Biochemist: The target is an LEA type 2 family protein from a Gemmatimonadales bacterium: MTRWLRARLLLGLGALGCAGLPGLPENPDIQLSRVVVRGLGVTGGNLDLVLDVRNPNQFDLRGTRLVAGFEVEDTHVGDVTYDNPYTVPRDGVTDVTLPLRFTWSGVGAAFRSLLGAGDIPYTMKGQATLTAVGTTINVPFTRRGRAPISRVRVSPIP

The starting design is a 93-residue minibinder: DDDEVRVEFFFRSPKSVAEYRRMFEEAYKNGMEIAEGMEEAATSPRRRRFFRRLVRKFREVKEKFDRADPDEIRELYNELLELWVELFREILQ

How does it sit?

Structural biologist: Its N-terminal segment forms backbone hydrogen bonds with target Arg38, Leu40 and Arg153. Helices 2 and 4 cover a hydrophobic surface around target Leu40, Val42 and Trp104, and helix 2 also reaches target Arg112 and Ser113. All structures and binding effects here are computed, not measured, and may be mistaken.

Biochemist: What happens with binder phenylalanine 9 to tyrosine and leucine 92 to lysine?

Structural biologist: Both original residues touch target Leu40 and Val154, and Leu92 also meets target Val152. Predicted affinity decreases. Tyr9 only grazes Leu40, and Lys92 makes no lasting contact. Added polarity probably suits this greasy patch poorly.

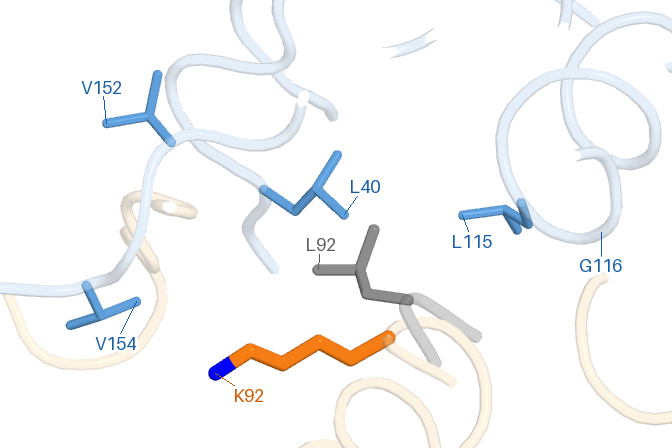
Leucine 92 to lysine, with the old side chain gray, the new one orange, and target residues including Leu40, Val152 and Val154 blue. These views use one predicted model apiece and draw its polar contacts as dashes; only those that persist from model to model count as bonds in the text.

Biochemist: And aspartate 3 to tyrosine with alanine 27 to lysine?

Structural biologist: Asp3, in a loop, has no stable partner, while Ala27 in helix 2 rests against target Val42. This mutant underperforms badly in silico and cannot be placed reliably. A long, charged lysine may not fit beside Val42, though the substitutions aren't separated.

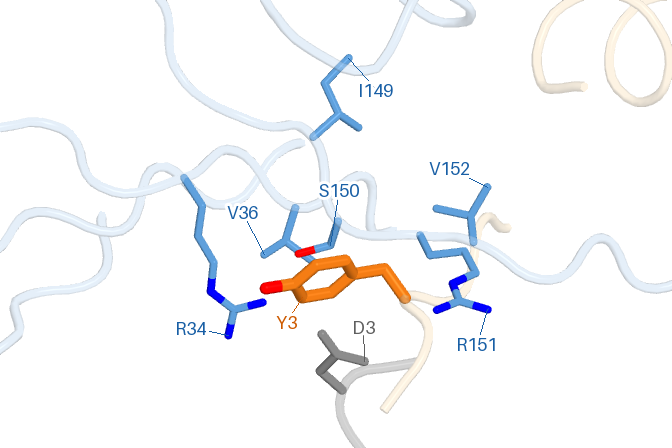
Aspartate 3 to tyrosine, overlaid on the earlier pose near target Arg34, Val36 and Arg151.

Biochemist: What about phenylalanine 9 to asparagine and asparagine 30 to tryptophan?

Structural biologist: Phe9 touches target Leu40 and Val154; Asn30 hydrogen-bonds to the target's Val42 backbone and meets its Trp104. Predicted affinity is essentially unchanged, so neither is kept. The binder shifts, Asn9 disengages, and Trp30 lies against target Trp104, Ser105 and Arg112. Gains and losses may cancel.

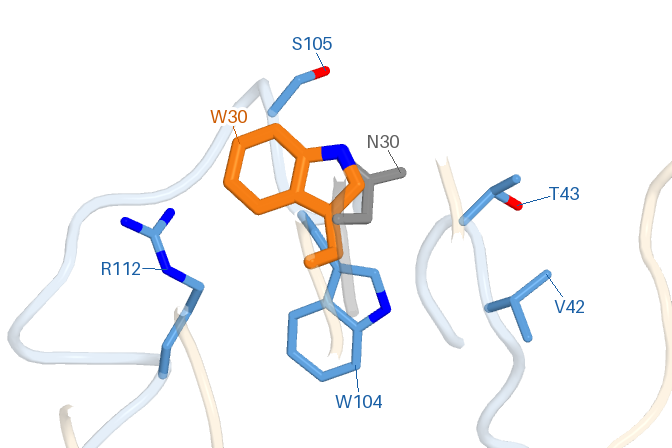
Asparagine 30 to tryptophan, with target Val42, Trp104, Ser105 and Arg112.

Biochemist: And phenylalanine 9 to leucine with asparagine 30 to alanine?

Structural biologist: The same contacts are at stake, with target Leu40, Val154, Val42 and Trp104. Predicted affinity decreases sharply, and no dependable pose emerges. Alanine offers neither asparagine's hydrogen bond nor tryptophan's broad surface, so perhaps nothing offsets losing the Phe9 ring.

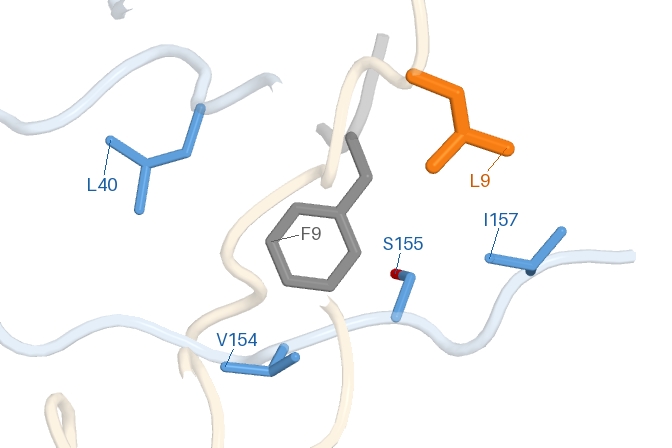
Phenylalanine 9 to leucine, overlaid on the earlier pose near target Leu40 and Val154.

Biochemist: How do glutamate 33 to aspartate and leucine 92 to phenylalanine fare?

Structural biologist: Glu33 forms a salt bridge with target Arg112, and Leu92 sits among target Leu40, Val152 and Val154. The mutant outperforms the start in silico and becomes the best design so far. Asp33 hardly reaches Arg112, but Phe92 keeps Leu40 and Val152 and adds target Leu115 and Gly116. The ring plausibly fills that hydrophobic space better, although either substitution could contribute.

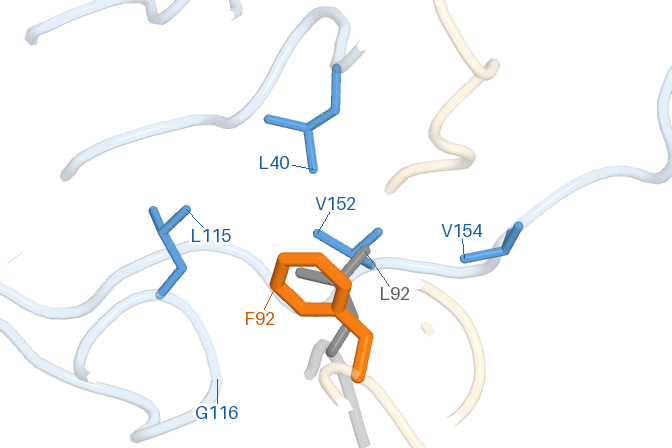
Leucine 92 to phenylalanine, with target Leu40, Leu115, Gly116 and Val152.

Biochemist: On that background, what about glutamate 4 to leucine and phenylalanine 11 to threonine?

Structural biologist: Glu4 now hydrogen-bonds to target Ser155, and Phe11 has no persistent contact. Predicted affinity increases, so both substitutions carry forward. Leu4 lies against target Arg151 and Arg153, Thr11 brushes target Val42, and binder Phe9 gains contact with that valine. Leucine may suit the arginines' nonpolar stems.

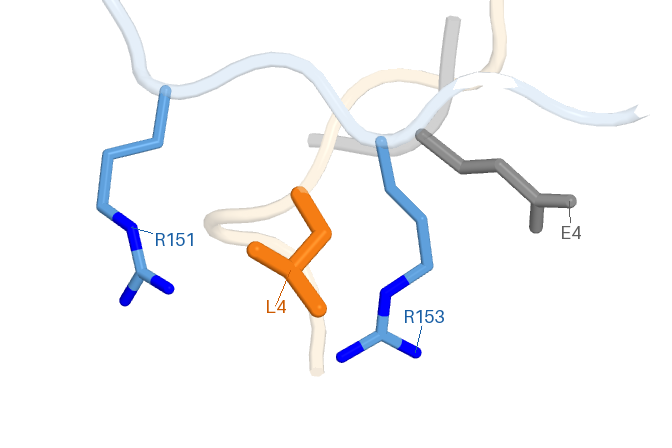
Glutamate 4 to leucine near target Arg151 and Arg153, with the old binder overlaid on the new pose.

Biochemist: And valine 5 to phenylalanine with methionine 38 to isoleucine?

Structural biologist: Val5 makes backbone hydrogen bonds with target Arg151 and Arg153, while Met38 in helix 2 touches target Ser113. In silico, this underperforms the best design so far. The binder moves, Phe5 meets Arg151 without those bonds, and Ile38 only skims target Arg112 and Ser113. The lost backbone pairing seems to go uncompensated.

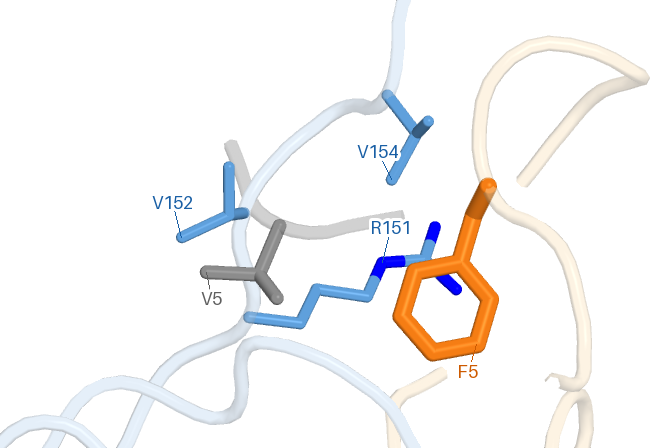
Valine 5 to phenylalanine near target Arg151, Val152 and Val154, with the old binder overlaid on the new pose.

Biochemist: What do tyrosine 77 to alanine and valine 85 to phenylalanine do?

Structural biologist: Both are in helix 4, where Tyr77 grazes target Val42 and Val85 has no regular partner. Predicted affinity decreases. Ala77 loses touch, and Phe85 reaches target Val154, Ser155 and Pro156, but the binder shifts and its Val5 backbone bonds disappear. The new contacts may cost more than they return.

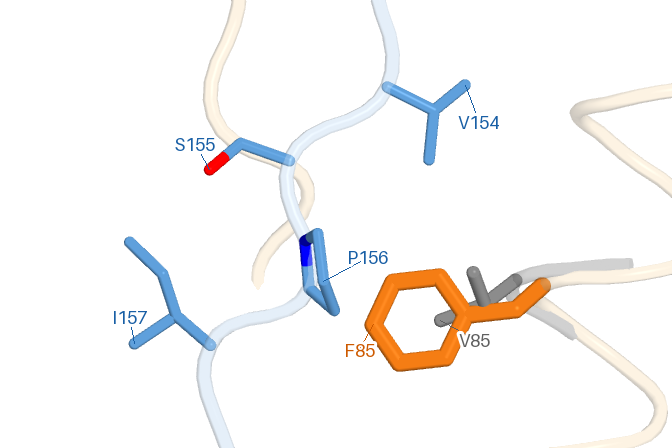
Valine 85 to phenylalanine, with target Val154, Ser155 and Pro156.

Biochemist: How about glutamate 26 to leucine and phenylalanine 88 to tyrosine?

Structural biologist: Glu26 meets target Thr43, and Phe88 spans target Leu40, Trp104 and Val154. There is a large decrease in predicted affinity. In an altered pose, Leu26 makes only glancing contacts and Tyr88 retains just Val154. A hydroxyl may be hard to bury among these hydrophobic residues.

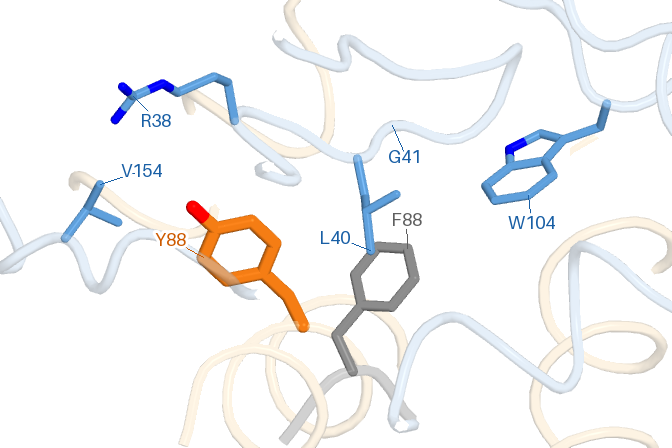
Phenylalanine 88 to tyrosine, with target Leu40, Trp104 and Val154.

Biochemist: And asparagine 30 to tyrosine with leucine 81 to arginine?

Structural biologist: Asn30 engages the target's Val42 backbone and Trp104, while Leu81 lightly touches Val42. The mutant underperforms severely in silico, with no trustworthy placement. Since a mutant with tryptophan at 30 is tolerated, bulk alone is an unlikely cause; charge near Val42 is a plausible one.

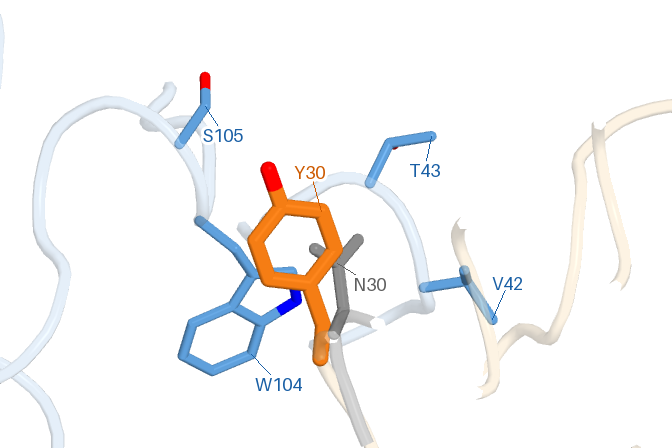
Asparagine 30 to tyrosine, with target Val42, Thr43 and Trp104.

Biochemist: What of valine 5 to glycine and methionine 38 to asparagine?

Structural biologist: Val5 pairs with the target backbone at Arg151 and Arg153, and Met38 contacts target Ser113. Predicted affinity holds about level, and neither is retained. Gly5 preserves the pairing, which apparently doesn't need a side chain. Asn38 keeps Ser113 and hydrogen-bonds to the target's Arg112 backbone, a gain that glycine's flexibility might offset.

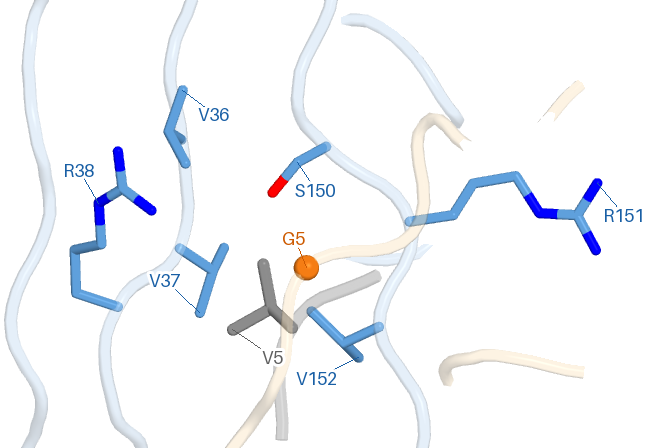
Valine 5 to glycine, with target Val36, Arg151 and Val152.

Biochemist: And valine 5 to isoleucine with alanine 27 to leucine?

Structural biologist: Val5 supplies that same backbone pairing, and Ala27 sits against target Val42. Predicted affinity decreases steeply. Leu27 still meets Val42, but the binder is displaced and Ile5 merely brushes target Val154. Together with the lysine mutant, this suggests little room at 27, although neither isolates that position.

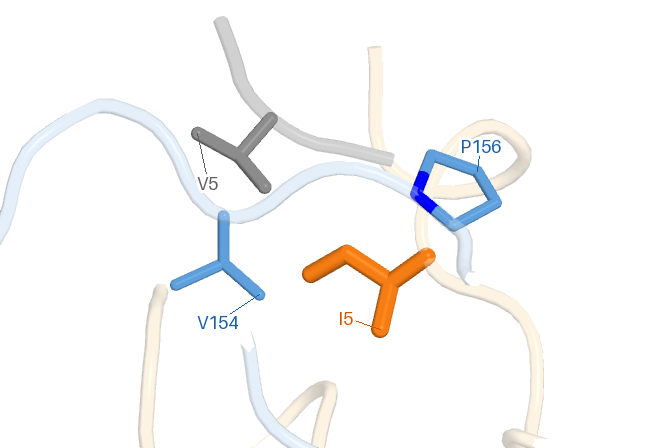
Valine 5 to isoleucine near target Val154 and Pro156, with the old binder overlaid on the new pose.

Biochemist: What follows from glutamate 8 to aspartate and phenylalanine 92 to tryptophan?

Structural biologist: Glu8 skims target Leu40, while Phe92 contacts target Leu40, Leu115, Gly116 and Val152. This pair underperforms in silico. Asp8 gains a backbone bond with Leu40, and Trp92 touches target Val37, Leu40, Leu115 and Arg151, but the binder moves and loses its Val5 pairing. Tryptophan may be too large for the earlier arrangement.

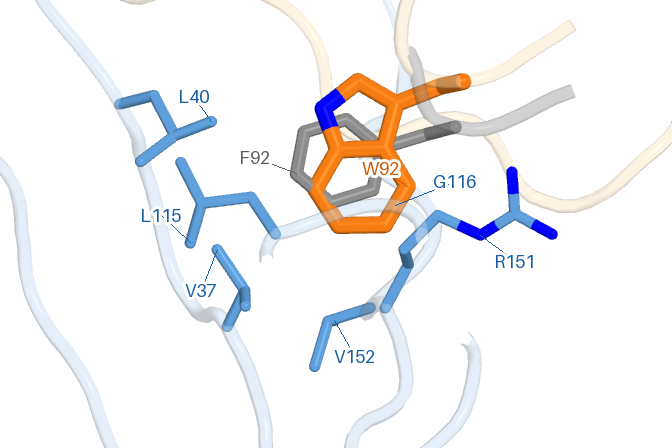
Phenylalanine 92 to tryptophan, with target Val37, Leu40, Leu115 and Arg151.

Biochemist: And leucine 4 to glutamine with tryptophan 84 to arginine?

Structural biologist: Leu4 rests on target Arg151 and Arg153, and Trp84 bridges target Val42 and Trp104. Predicted affinity decreases greatly, leaving the pose uncertain. Putting a charge in place of a broad ring on that hydrophobic surface is probably costly, and losing Leu4 may add to it.

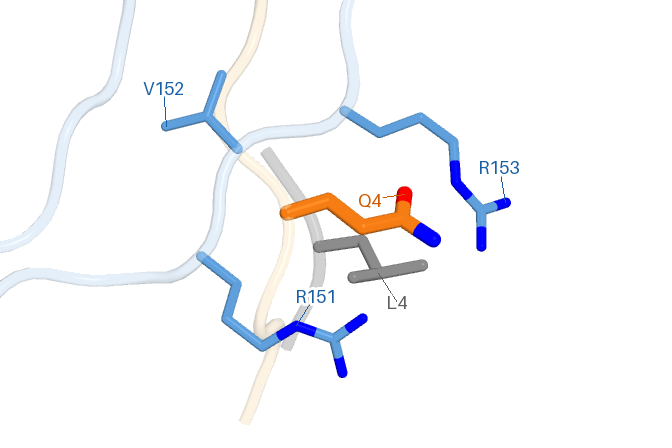
Leucine 4 to glutamine, overlaid on the earlier pose near target Arg151 and Arg153.

Biochemist: How do valine 7 to asparagine and phenylalanine 92 to tyrosine compare?

Structural biologist: Val7 touches the target's Leu40, Val152 and Val154 and bonds to its Arg153 backbone. Phe92 shares Leu40 and Val152 and reaches target Leu115 and Gly116. In silico, the mutant underperforms by a wide margin. The binder repositions, Asn7 disengages, and Tyr92 keeps Leu40 but otherwise turns to target Arg151, Arg153 and Val154. Both substitutions add polarity where nonpolar groups seem preferred.

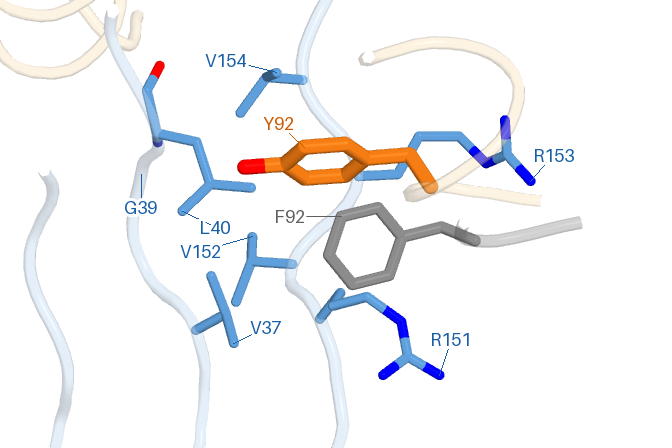
Phenylalanine 92 to tyrosine, with target Leu40, Arg151, Arg153 and Val154.

Biochemist: What about serine 13 to isoleucine and tryptophan 84 to phenylalanine?

Structural biologist: Ser13 is a loop residue without a stable partner, while Trp84 contacts target Val42 and Trp104. Predicted affinity decreases markedly. Ile13 stays unengaged, and Phe84 keeps Val42 but loses Trp104 as the binder shifts. A smaller ring may be unable to span the two.

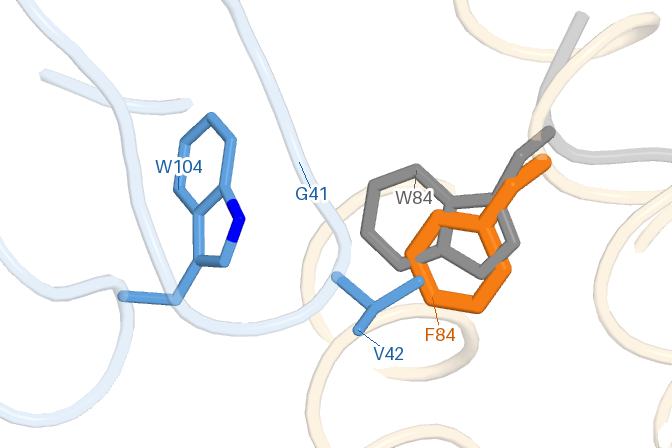
Tryptophan 84 to phenylalanine, with target Gly41, Val42 and Trp104.

Biochemist: And valine 5 to phenylalanine with methionine 38 to glutamine?

Structural biologist: Val5 has its backbone bonds to target Arg151 and Arg153, and Met38 touches target Ser113. This mutant outperforms the best design so far in silico and replaces it. In a shifted pose, Phe5 contacts target Leu40 and Arg151, Gln38 hydrogen-bonds to the target backbone at Arg112, Ser113 and Leu115, and binder Gly37 bonds to Ser113. The earlier Phe5 mutant differs only in having Ile38, so glutamine accounts for the difference between them. Its amide probably satisfies exposed backbone groups where the target helix ends.

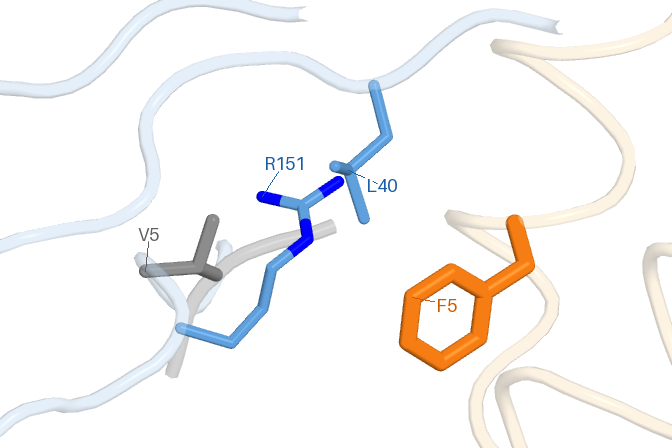
Valine 5 to phenylalanine near target Leu40 and Arg151, with the old binder overlaid on the new pose.

Biochemist: From there, what about alanine 41 to leucine and leucine 81 to glutamate?

Structural biologist: Binder Ala41 grazes target Ser113, and Leu81 grazes target Val42. Predicted affinity decreases sharply. Leu41 settles against Ser113, Glu81 has no lasting contact, and binder Phe9 trades target Leu40 and Gly41 for Val42. These contacts don't readily explain so large a drop, though charge at 81 may again be unfavorable.

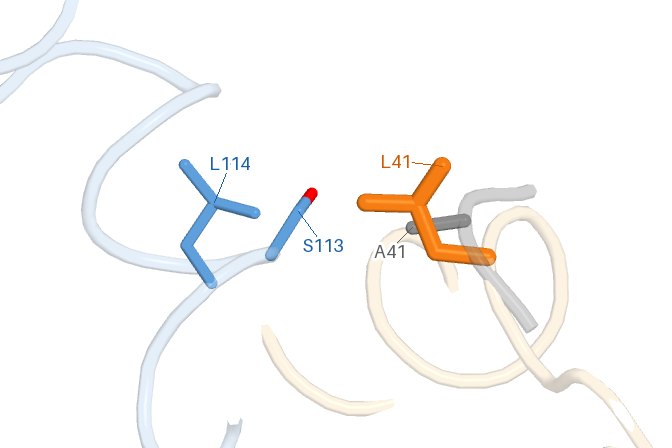
Alanine 41 to leucine, with target Ser113 and Leu114.

Biochemist: Which design is best overall?

Structural biologist: The one carrying Leu4, Phe5, Thr11, Asp33, Gln38 and Phe92. It far outperforms the start in silico, with a confidently predicted interface. Its sequence is: DDDLFRVEFFTRSPKSVAEYRRMFEEAYKNGMDIAEGQEEAATSPRRRRFFRRLVRKFREVKEKFDRADPDEIRELYNELLELWVELFREIFQ

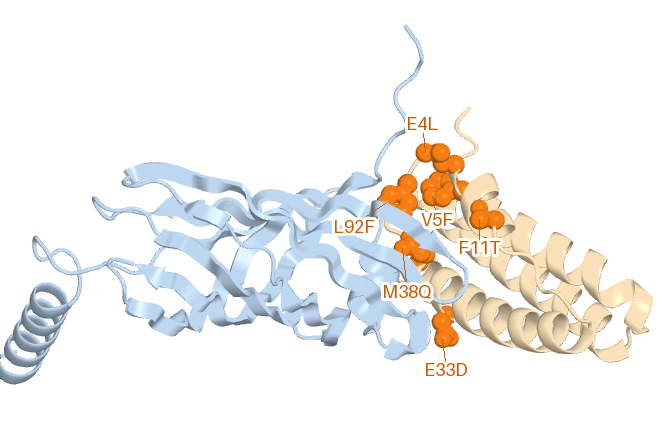
The whole final complex, with the target pale blue, the binder pale orange, and side chains that differ from the start as orange spheres.

Biochemist: So what does this target want from a binder?

Structural biologist: The predictions favor a closely fitted hydrophobic center. That means a small alanine at binder position 27 against target Val42, tryptophan at 84 across target Val42 and Trp104, phenylalanine at 88 on target Leu40 and Trp104, and phenylalanine at 92 by target Leu115 and Gly116. The binder's Leu4, Phe5 and Phe9 extend the nonpolar coverage over target Val154, Arg151 and Leu40.

Around that center, they favor amides that reach the target backbone: glutamine at 38 for target Arg112, Ser113 and Leu115, and asparagine at 30 for target Val42, though one mutant tolerates tryptophan there.

They disfavor charge at binder positions 27, 81, 84 and 92, hydroxyl-bearing rings at 9, 88 and 92, a polar residue at 7, a smaller ring at 84, and extra bulk at 27 or 85, or beyond phenylalanine at 92. Because the substitutions come in pairs, most of these preferences are inferences. A new contact seems to help only when it outweighs whatever the binder gives up elsewhere.